Engineer: The target is a Pseudomonadota NlpC/P60 domain-containing protein.

Target sequence: MSGEERAAEVVAAARALVGVPFRLHGRDRDGLDCVGVAALALGRAAPRGYGLRSGDTAKAADWLKAAGLRPVVEGGAGDLTLVRPGPLQLHLMVGTGAGFVHAHAGLRRVVEMPGESPWPIIGWWRG

Starting nanobody, numbered sequentially: QVQLVESGGGLVQPGRSLRLSCAASGYISDNSTMAWYRQAPGKQRELVASIIGIDLTYYADSVKGRFTISRDNGKNTVYLQMNSLKPEDTAVYYCNVFFKGYWGQGTQVTVSS

Computed backbone of the complex, before any changes:
């Protein structure tokens, strides 16, 4: 399977989730948080524990590695980005090439945002 | 290990319909994405439609509104209902589970006068 085919599969899986309600710790069609979106889009089980709660980037990176993901320098379509919406907050989004799919707590659902990340990007991860 | 067998292809005239089936042998989890791809002669294989569970769907722009992917309650069979077929839909159609790389022989769909 080519990298382009894999990226297309991740993007398609992520886009299928748009409209699913936001639920903290949600992992299925009845509710998702950002970890749940990433898990379903990449076809992987989330590691035990919620690795983003502390805002600690080193713990988040270790947690993403435990999920079988690897860091990449510049990510794109089909890659997972870790962003910092606030000083003690970390968030995960799925890159689509032209934007991002993520669970939006404020809008209470999974959405696709076009364009550049509105939050500082900490890093990119690939499965 | 899952084996996937496609069926339901054939020769049809433009504007007609076909329903493809994909039978899986083995277990496929609720969180797995099942999908249909197609490959026309001389072209790269392209994703047509995918489904997570029974109702979270994605469609390529070229088939949106004409094709419908569905999956039975037992999750062993996925279907592709293809309406309003065009000559451009002519291809071998393959069923797949995302990220697994298992491909069957496919089923030929030919849309021709």
């Amino acid at each position: 399977m080519s990298g382009e085919e894999r990226a297309a599969e991740v993007v398609a899986a992520a886009r299928a989730l748009v409209g699913v309600p936001f639920r903290l710790h949600g992992r299925d069609r009845d509710g998702l948080d950002c970890v749940g979106v990433a898990a379903l889009a990449l076809g992987r089980a989330a590691p035990r524990g919620y690795g983003l709660r502390s805002g600690d980037t080193a713990k988040a990176a270790d947690w993403l590695k435990a999920a079988g993901l690897r860091p990449v320098v510049e990510g794109g379509a089909g890659d997972l980005t870790l962003v910092r919406p606030g000083p003690l907050q970390l968030h995960l989004m799925v890159g689509t090439g032209a934007g991002f799919v993520h669970a939006h707590a404020g809008l209470r659902r999974v959405v696709e945002m076009p364009g550049e990340s509105p939050w500082p990007i900490i890093g990119w991860w690939r499965g | 290990q899952v084996q996937l067998v496609e069926s339901g292809g054939g020769l049809v005239q433009p504007g007609r319909s076909l329903r493809l089936s994909c039978a899986a042998s083995g277990y496929i989890s609720d969180n797995s994405t099942m999908a249909w791809y197609r490959q026309a002669p001389g072209k790269q294989r392209e994703l047509v439609a995918s489904i997570i569970g029974i109702d979270l769907t994605y469609y390529a722009d070229s088939v949106k509104g004409r094709f419908t992917i569905s999956r039975d309650n037992g999750k062993n069979t996925v279907y592709l209902q293809m309406n309003s077929l065009k000559p451009e839909d002519t291809a071998v159609y393959y069923c797949n589970v995302f990220f697994k790389g298992y491909w069957g022989q496919g089923t030929q769909v030919t849309v021709s006068s």

Analyst: All structures and binding outcomes here are predicted from modelled complexes, not measured.

Engineer: Do the binder swaps Thr33Val, Tyr58Val and Phe99Ile improve predicted binding?

Analyst: No, they make it far worse. In the starting design, our baseline, CDR3's Phe99 rests against the target's Arg6, Glu9, Val10, Leu42 and Gly43, with a backbone hydrogen bond to Glu9. CDR2's Tyr58 meets the target's Ala12 and Arg15, while CDR1's Thr33 only grazes its Ala13. The variant has no reliable pose, perhaps because two rings give way to smaller, branched side chains.

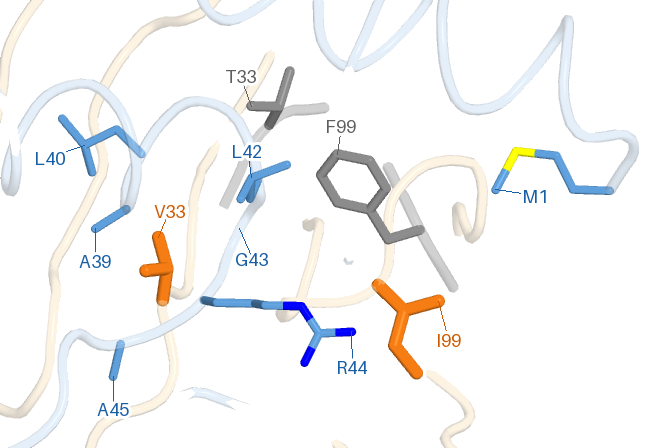
Phe99Ile and Thr33Val near the target's Leu40, Leu42 and Gly43, with old side chains gray, new ones orange and target residues blue. Throughout, dashed lines are the polar contacts of just the one model drawn; only those that persist from model to model count as bonds in the text.

Engineer: Is Thr33Val with Phe99Leu a predicted improvement or a liability?

Analyst: A large liability. Binder Tyr58 is intact this time, yet no convincing complex forms. Leucine is hydrophobic but may not replace Phe99's flat face against the target's Val10 and Leu42. Thr33Val, present in both variants, could also be responsible.

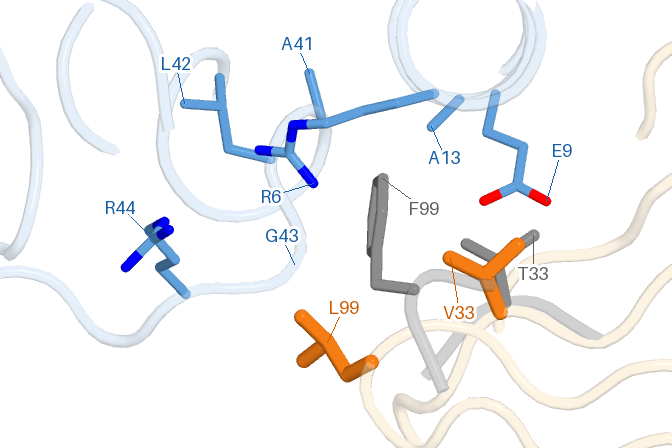
Phe99Leu and Thr33Val overlaid on the baseline pose, near the target's Arg6, Glu9 and Leu42.

Engineer: Are Asn31Arg and Tyr58Leu deleterious to modelled binding?

Analyst: Yes, severely, and the binder's placement becomes uncertain. CDR1's Asn31 lies against the target's Leu40, where a long, charged arginine may fit poorly. Leucine at 58 also removes the ring that meets the target's Ala12 and Arg15.

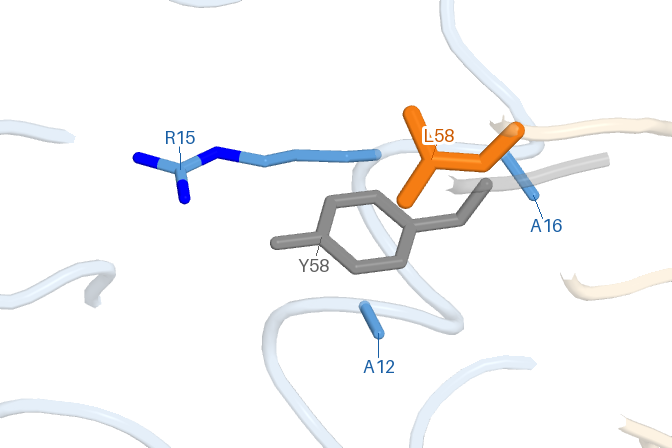
Tyr58Leu beside the target's Ala12, Arg15 and Ala16.

Engineer: Do Thr33Leu, Asp55Asn and Tyr58Phe bring stronger predicted binding than the baseline's?

Analyst: No, it weakens sharply. CDR2's Asp55 forms a salt bridge with Arg29 in a target loop, which neutral asparagine cannot do. Leucine adds bulk near the target's Ala13, and phenylalanine drops Tyr58's hydroxyl. Without a dependable pose, these effects can't be separated.

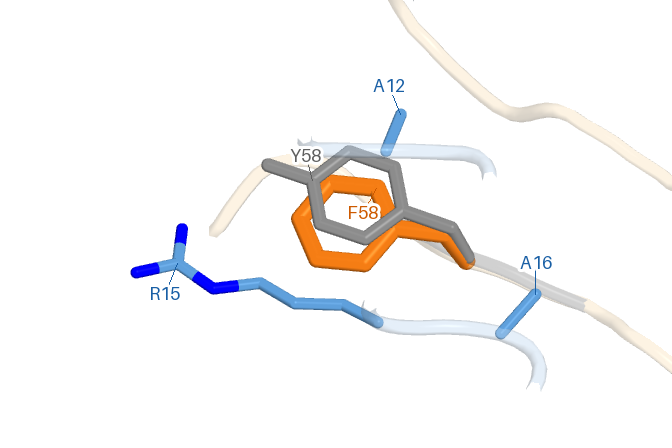
Tyr58Phe overlaid on the baseline pose, beside the target's Ala12, Arg15 and Ala16.

Engineer: Claim: the variant with Thr33Ile, Ile52Leu and Phe99Pro is predicted to bind about as well as the baseline. True or false?

Analyst: False; it is predicted to bind far worse, and finds no settled position. Proline lacks both a phenyl ring and a backbone NH, and it constrains the loop, possibly disrupting the hydrogen bond to the target's Glu9. The other swaps reshape side chains near the target's Ala13, where CDR2's Ile52 packs.

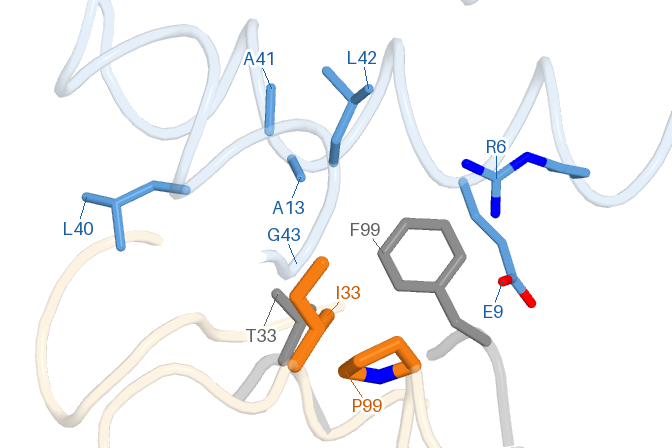
Phe99Pro and Thr33Ile overlaid on the baseline pose, near the target's Glu9, Ala13 and Leu42.

Engineer: True or false: Asp30Ser, Asn31Ile and Phe98Ala make this a weaker binder in the model.

Analyst: True, much weaker, with no trustworthy pose. CDR3's Phe98 covers Glu9, Ala12 and Ala13 on a target helix. Those small alanines leave room for a ring, which a methyl group probably can't fill. Binder Asp30 has no steady contact to lose, and isoleucine's effect near the target's Leu40 can't be read here.

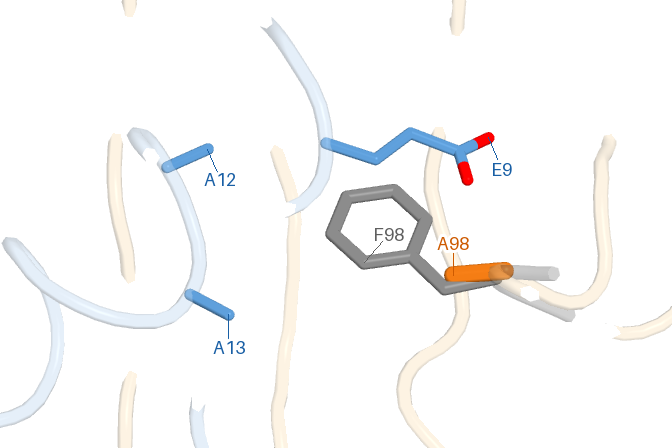
Phe98Ala facing the target's Glu9, Ala12 and Ala13.

Engineer: Do Ser50Leu, Leu56Glu and Phe98Asn improve modelled binding?

Analyst: No, they make it much worse. CDR2's Ser50 just brushes the target's Ala12, so leucine might crowd it. Binder Leu56 leans on the target's Arg29, and although glutamate could pair with arginine, no clear docking emerges. Turning Phe98 polar probably costs packing too.

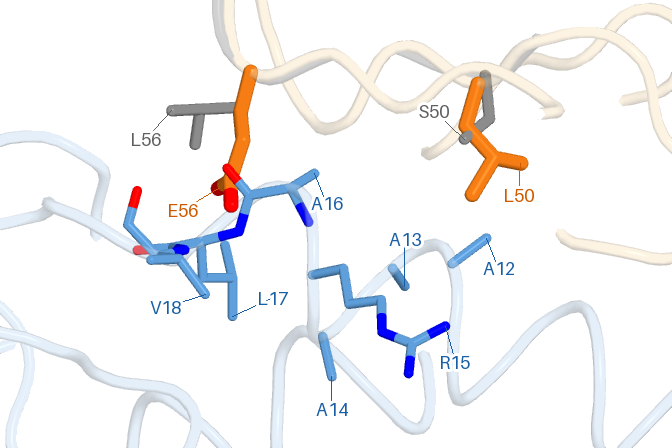
Leu56Glu and Ser50Leu overlaid on the baseline pose, along the target's Ala12 to Val18.

Engineer: Do Thr57Pro and Phe98Tyr improve predicted binding, or are they a liability?

Analyst: They're a serious liability, leaving the pose unresolved. Tyrosine keeps the ring at 98, but its hydroxyl may lack room against the target helix. Alternatively, proline may distort CDR2, even though Thr57 hardly reaches the target's Ala16.

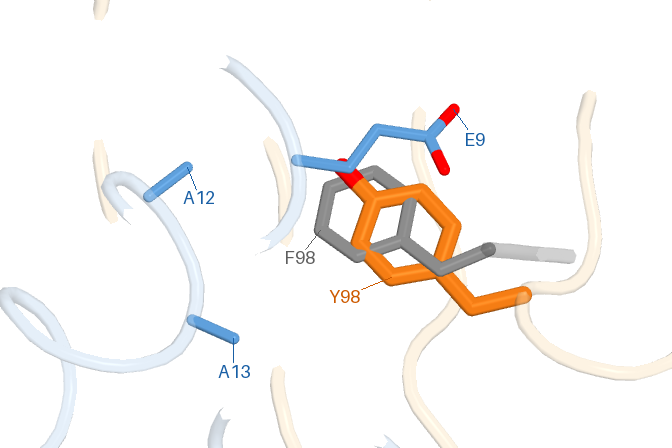
Phe98Tyr overlaid on the baseline pose, facing the target's Glu9, Ala12 and Ala13.

Engineer: Are Leu56Trp, Tyr58Ile and Phe99Met deleterious to predicted binding?

Analyst: Yes, strongly, and the model can't place the binder with confidence. Tryptophan adds bulk by the target's Arg29, isoleucine removes the ring at 58, and flexible methionine replaces the rigid ring against the target's Val10 and Leu42. All are hydrophobic, which suggests shape matters as well.

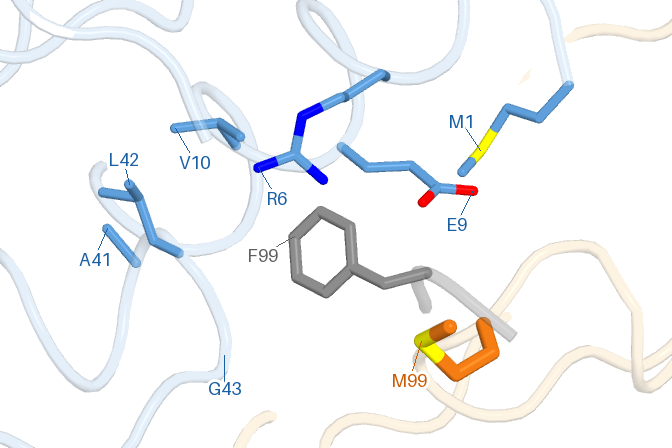
Phe99Met overlaid on the baseline pose, near the target's Arg6, Glu9, Val10 and Leu42.

Engineer: Do Asp55Glu, Thr57Tyr and Phe98His yield stronger computed binding than the baseline's?

Analyst: No, it drops steeply, with no credible pose. Glutamate keeps the charge facing the target's Arg29 but lengthens the reach, and tyrosine enlarges a marginal contact with the target's Ala16. Histidine's smaller, polar ring may suit the target's Ala12 and Ala13 poorly.

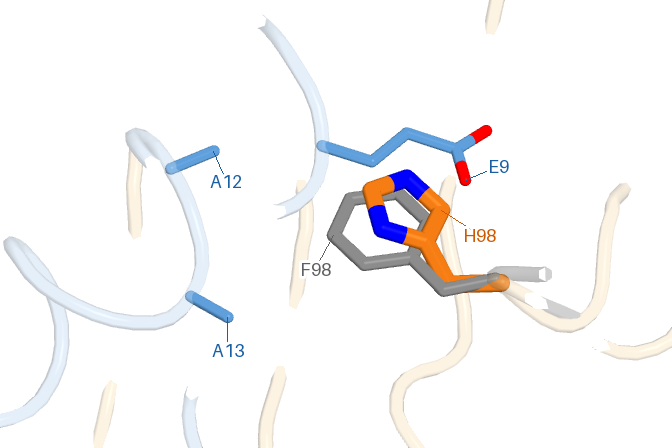
Phe98His overlaid on the baseline pose, facing the target's Glu9, Ala12 and Ala13.

Engineer: Claim: the variant with Asn31Ile, Asp55Phe and Leu56Ile matches the baseline in predicted binding. True or false?

Analyst: False; it is predicted to bind better and becomes the baseline. Binder Ile31 keeps the contact with the target's Leu40 and adds its Gly43 and Arg44. Ile56 reaches the target's Ala16 and Leu17 as well as Arg29, while Phe55 lies against that arginine without a salt bridge. Among unchanged binder residues, Ile52 gains the target's Leu17 and Tyr58 moves onto its Ala16.

The framework pays a price: Tyr37 loses its hydrogen bond and packing with the target's Glu9, and Arg45 loses its salt bridge to the target's Glu5. Broader nonpolar packing seems to outweigh those losses, though no single swap can be credited.

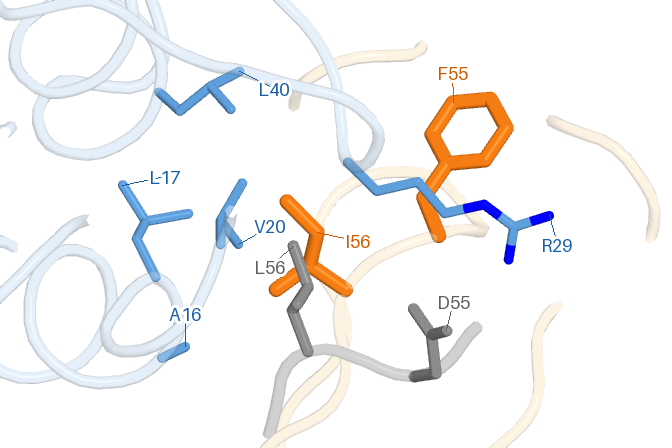
Leu56Ile and Asp55Phe near the target's Ala16, Leu17 and Arg29.

Engineer: True or false: adding Ile52Val and Phe99Thr weakens predicted binding.

Analyst: True, greatly, and the pose is no longer dependable. Valine shortens the side chain touching the target's Ala13 and Leu17. Small, polar threonine probably can't span the target's Arg6, Glu9, Val10 and Leu42 as Phe99 does.

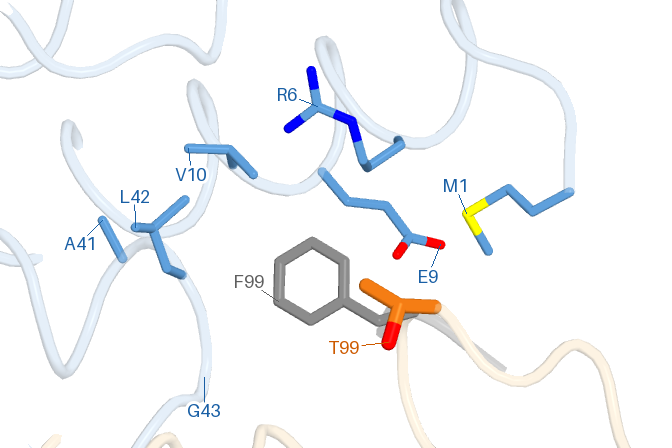
Phe99Thr near the target's Arg6, Glu9, Val10 and Leu42.

Engineer: Do Ile52Tyr, Tyr58Leu and Phe98Leu improve predicted binding?

Analyst: No, it becomes far worse, with no well-defined complex. Tyrosine may be too large for Ile52's place against the target's Ala13 and Leu17. The leucines remove both the ring on the target's Ala16 and the one over its Glu9, Ala12 and Ala13.

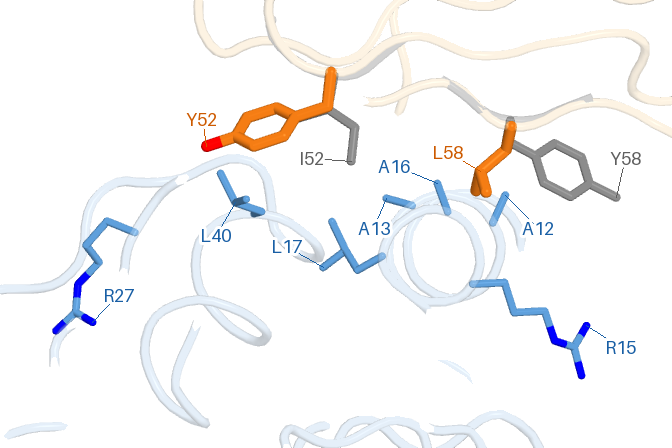
Ile52Tyr and Tyr58Leu overlaid on the baseline pose, near the target's Ala13, Ala16 and Leu17.

Engineer: Are Ile31Val, Phe55Lys and Phe99Trp a modelled improvement or a liability?

Analyst: A major liability, and the docking turns uncertain. Valine shortens the reach toward the target's Leu40, Gly43 and Arg44, while lysine brings a positive charge beside its positive Arg29. Tryptophan keeps 99 aromatic but may overfill the site.

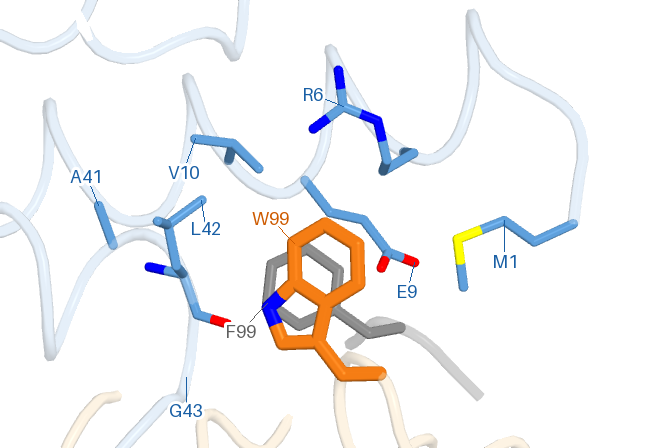
Phe99Trp near the target's Arg6, Glu9, Val10 and Leu42.

Engineer: Are Ile31Asn and Phe98Lys deleterious to computed binding?

Analyst: Yes, very, with no reliable placement. Restoring asparagine probably gives up the contacts with the target's Gly43 and Arg44. But the starting design docks with Asn31, so I suspect Lys98 more: it could pair with the target's Glu9, yet it brings charge over the nonpolar Ala12 and Ala13.

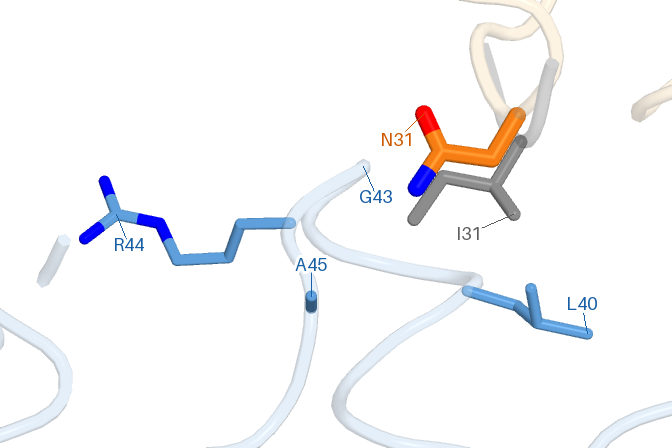
Ile31Asn overlaid on the baseline pose, near the target's Leu40, Gly43 and Arg44.

Engineer: Do Phe55Asp and Tyr58Phe bring about stronger predicted binding than the baseline's?

Analyst: Yes, stronger binding is predicted, and this becomes the baseline. The restored Asp55 still packs against the target's Arg29 and adds a backbone hydrogen bond with it, though the original salt bridge doesn't return. Phe58 touches the target's Ala16 as tyrosine did, so the hydroxyl looks dispensable.

The new bond may explain the gain, but the swaps arrive together. Tyr58Phe also appears in an earlier, much poorer variant, so its partners or the surrounding design evidently matter.

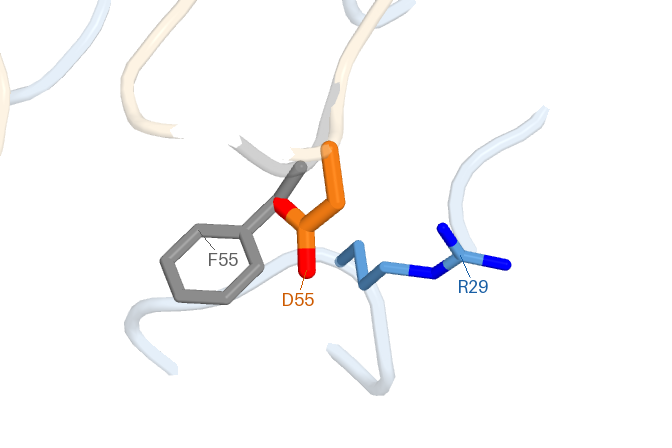
Phe55Asp beside the target's Arg29.

Engineer: Claim: with Phe58Leu, Phe98Asn and Gly101Asn, predicted binding stays about equal to the baseline's. True or false?

Analyst: False; it is predicted to be far worse, and no convincing pose remains. The rings on the target's Ala16 and over its Glu9, Ala12 and Ala13 both go, probably stripping much of the helix's cover. CDR3's Gly101 only skims the target's Met1, but replacing it could restrict the loop.

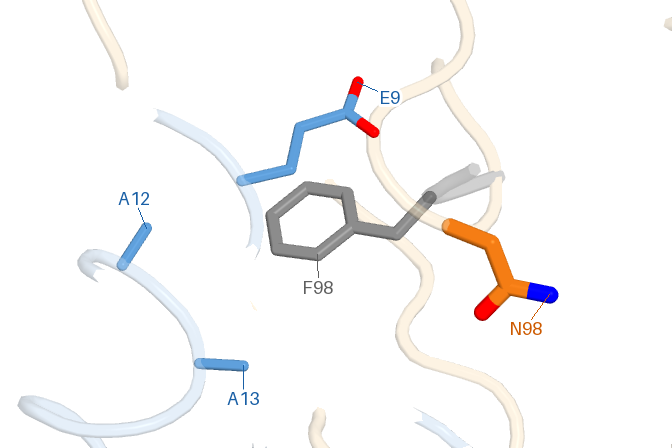
Phe98Asn overlaid on the baseline pose, facing the target's Glu9, Ala12 and Ala13.

Engineer: Which design is best overall?

Analyst: The one carrying Asn31Ile, Leu56Ile and Tyr58Phe, with Asp55 restored. It is predicted to bind far better than the start, through a confidently modelled interface.

Its sequence: QVQLVESGGGLVQPGRSLRLSCAASGYISDISTMAWYRQAPGKQRELVASIIGIDITFYADSVKGRFTISRDNGKNTVYLQMNSLKPEDTAVYYCNVFFKGYWGQGTQVTVSS

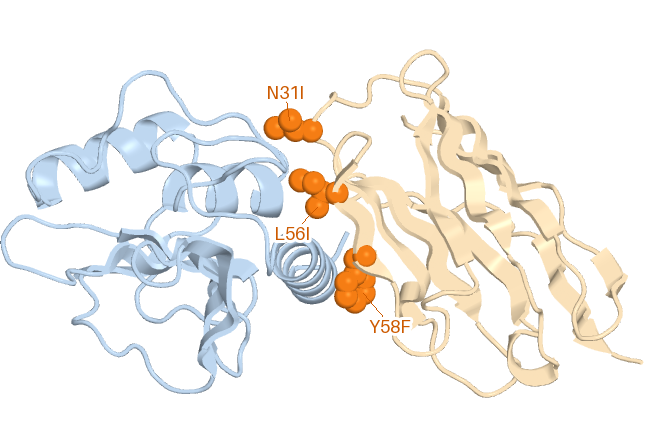
The whole final complex, with the target pale blue, the binder pale orange and side chains that differ from the start as orange spheres.

Engineer: What does this target want from a binder?

Analyst: The predictions favor close, mostly nonpolar packing along its alanine-rich helix. In CDR3, they favor Phe98 over the target's Glu9, Ala12 and Ala13, and Phe99 against its Arg6, Val10 and Leu42, with a backbone hydrogen bond to its Glu9.

In CDR2, they favor branched isoleucines at 52 and 56 around the target's Ala13, Ala16 and Leu17, a ring at 58 on its Ala16, and aspartate at 55 by its Arg29. In CDR1, isoleucine at 31 suits the target's Leu40, Gly43 and Arg44. The starting salt bridges appear expendable.

The predictions argue against replacing either CDR3 phenylalanine, even with another aromatic, or losing the ring at 58. Swaps at binder positions 33, 52 and 57, and positive charges at 31 or 55, also appear only in much poorer variants. Every variant combines swaps, so these are warnings from patterns, without proof against any single one.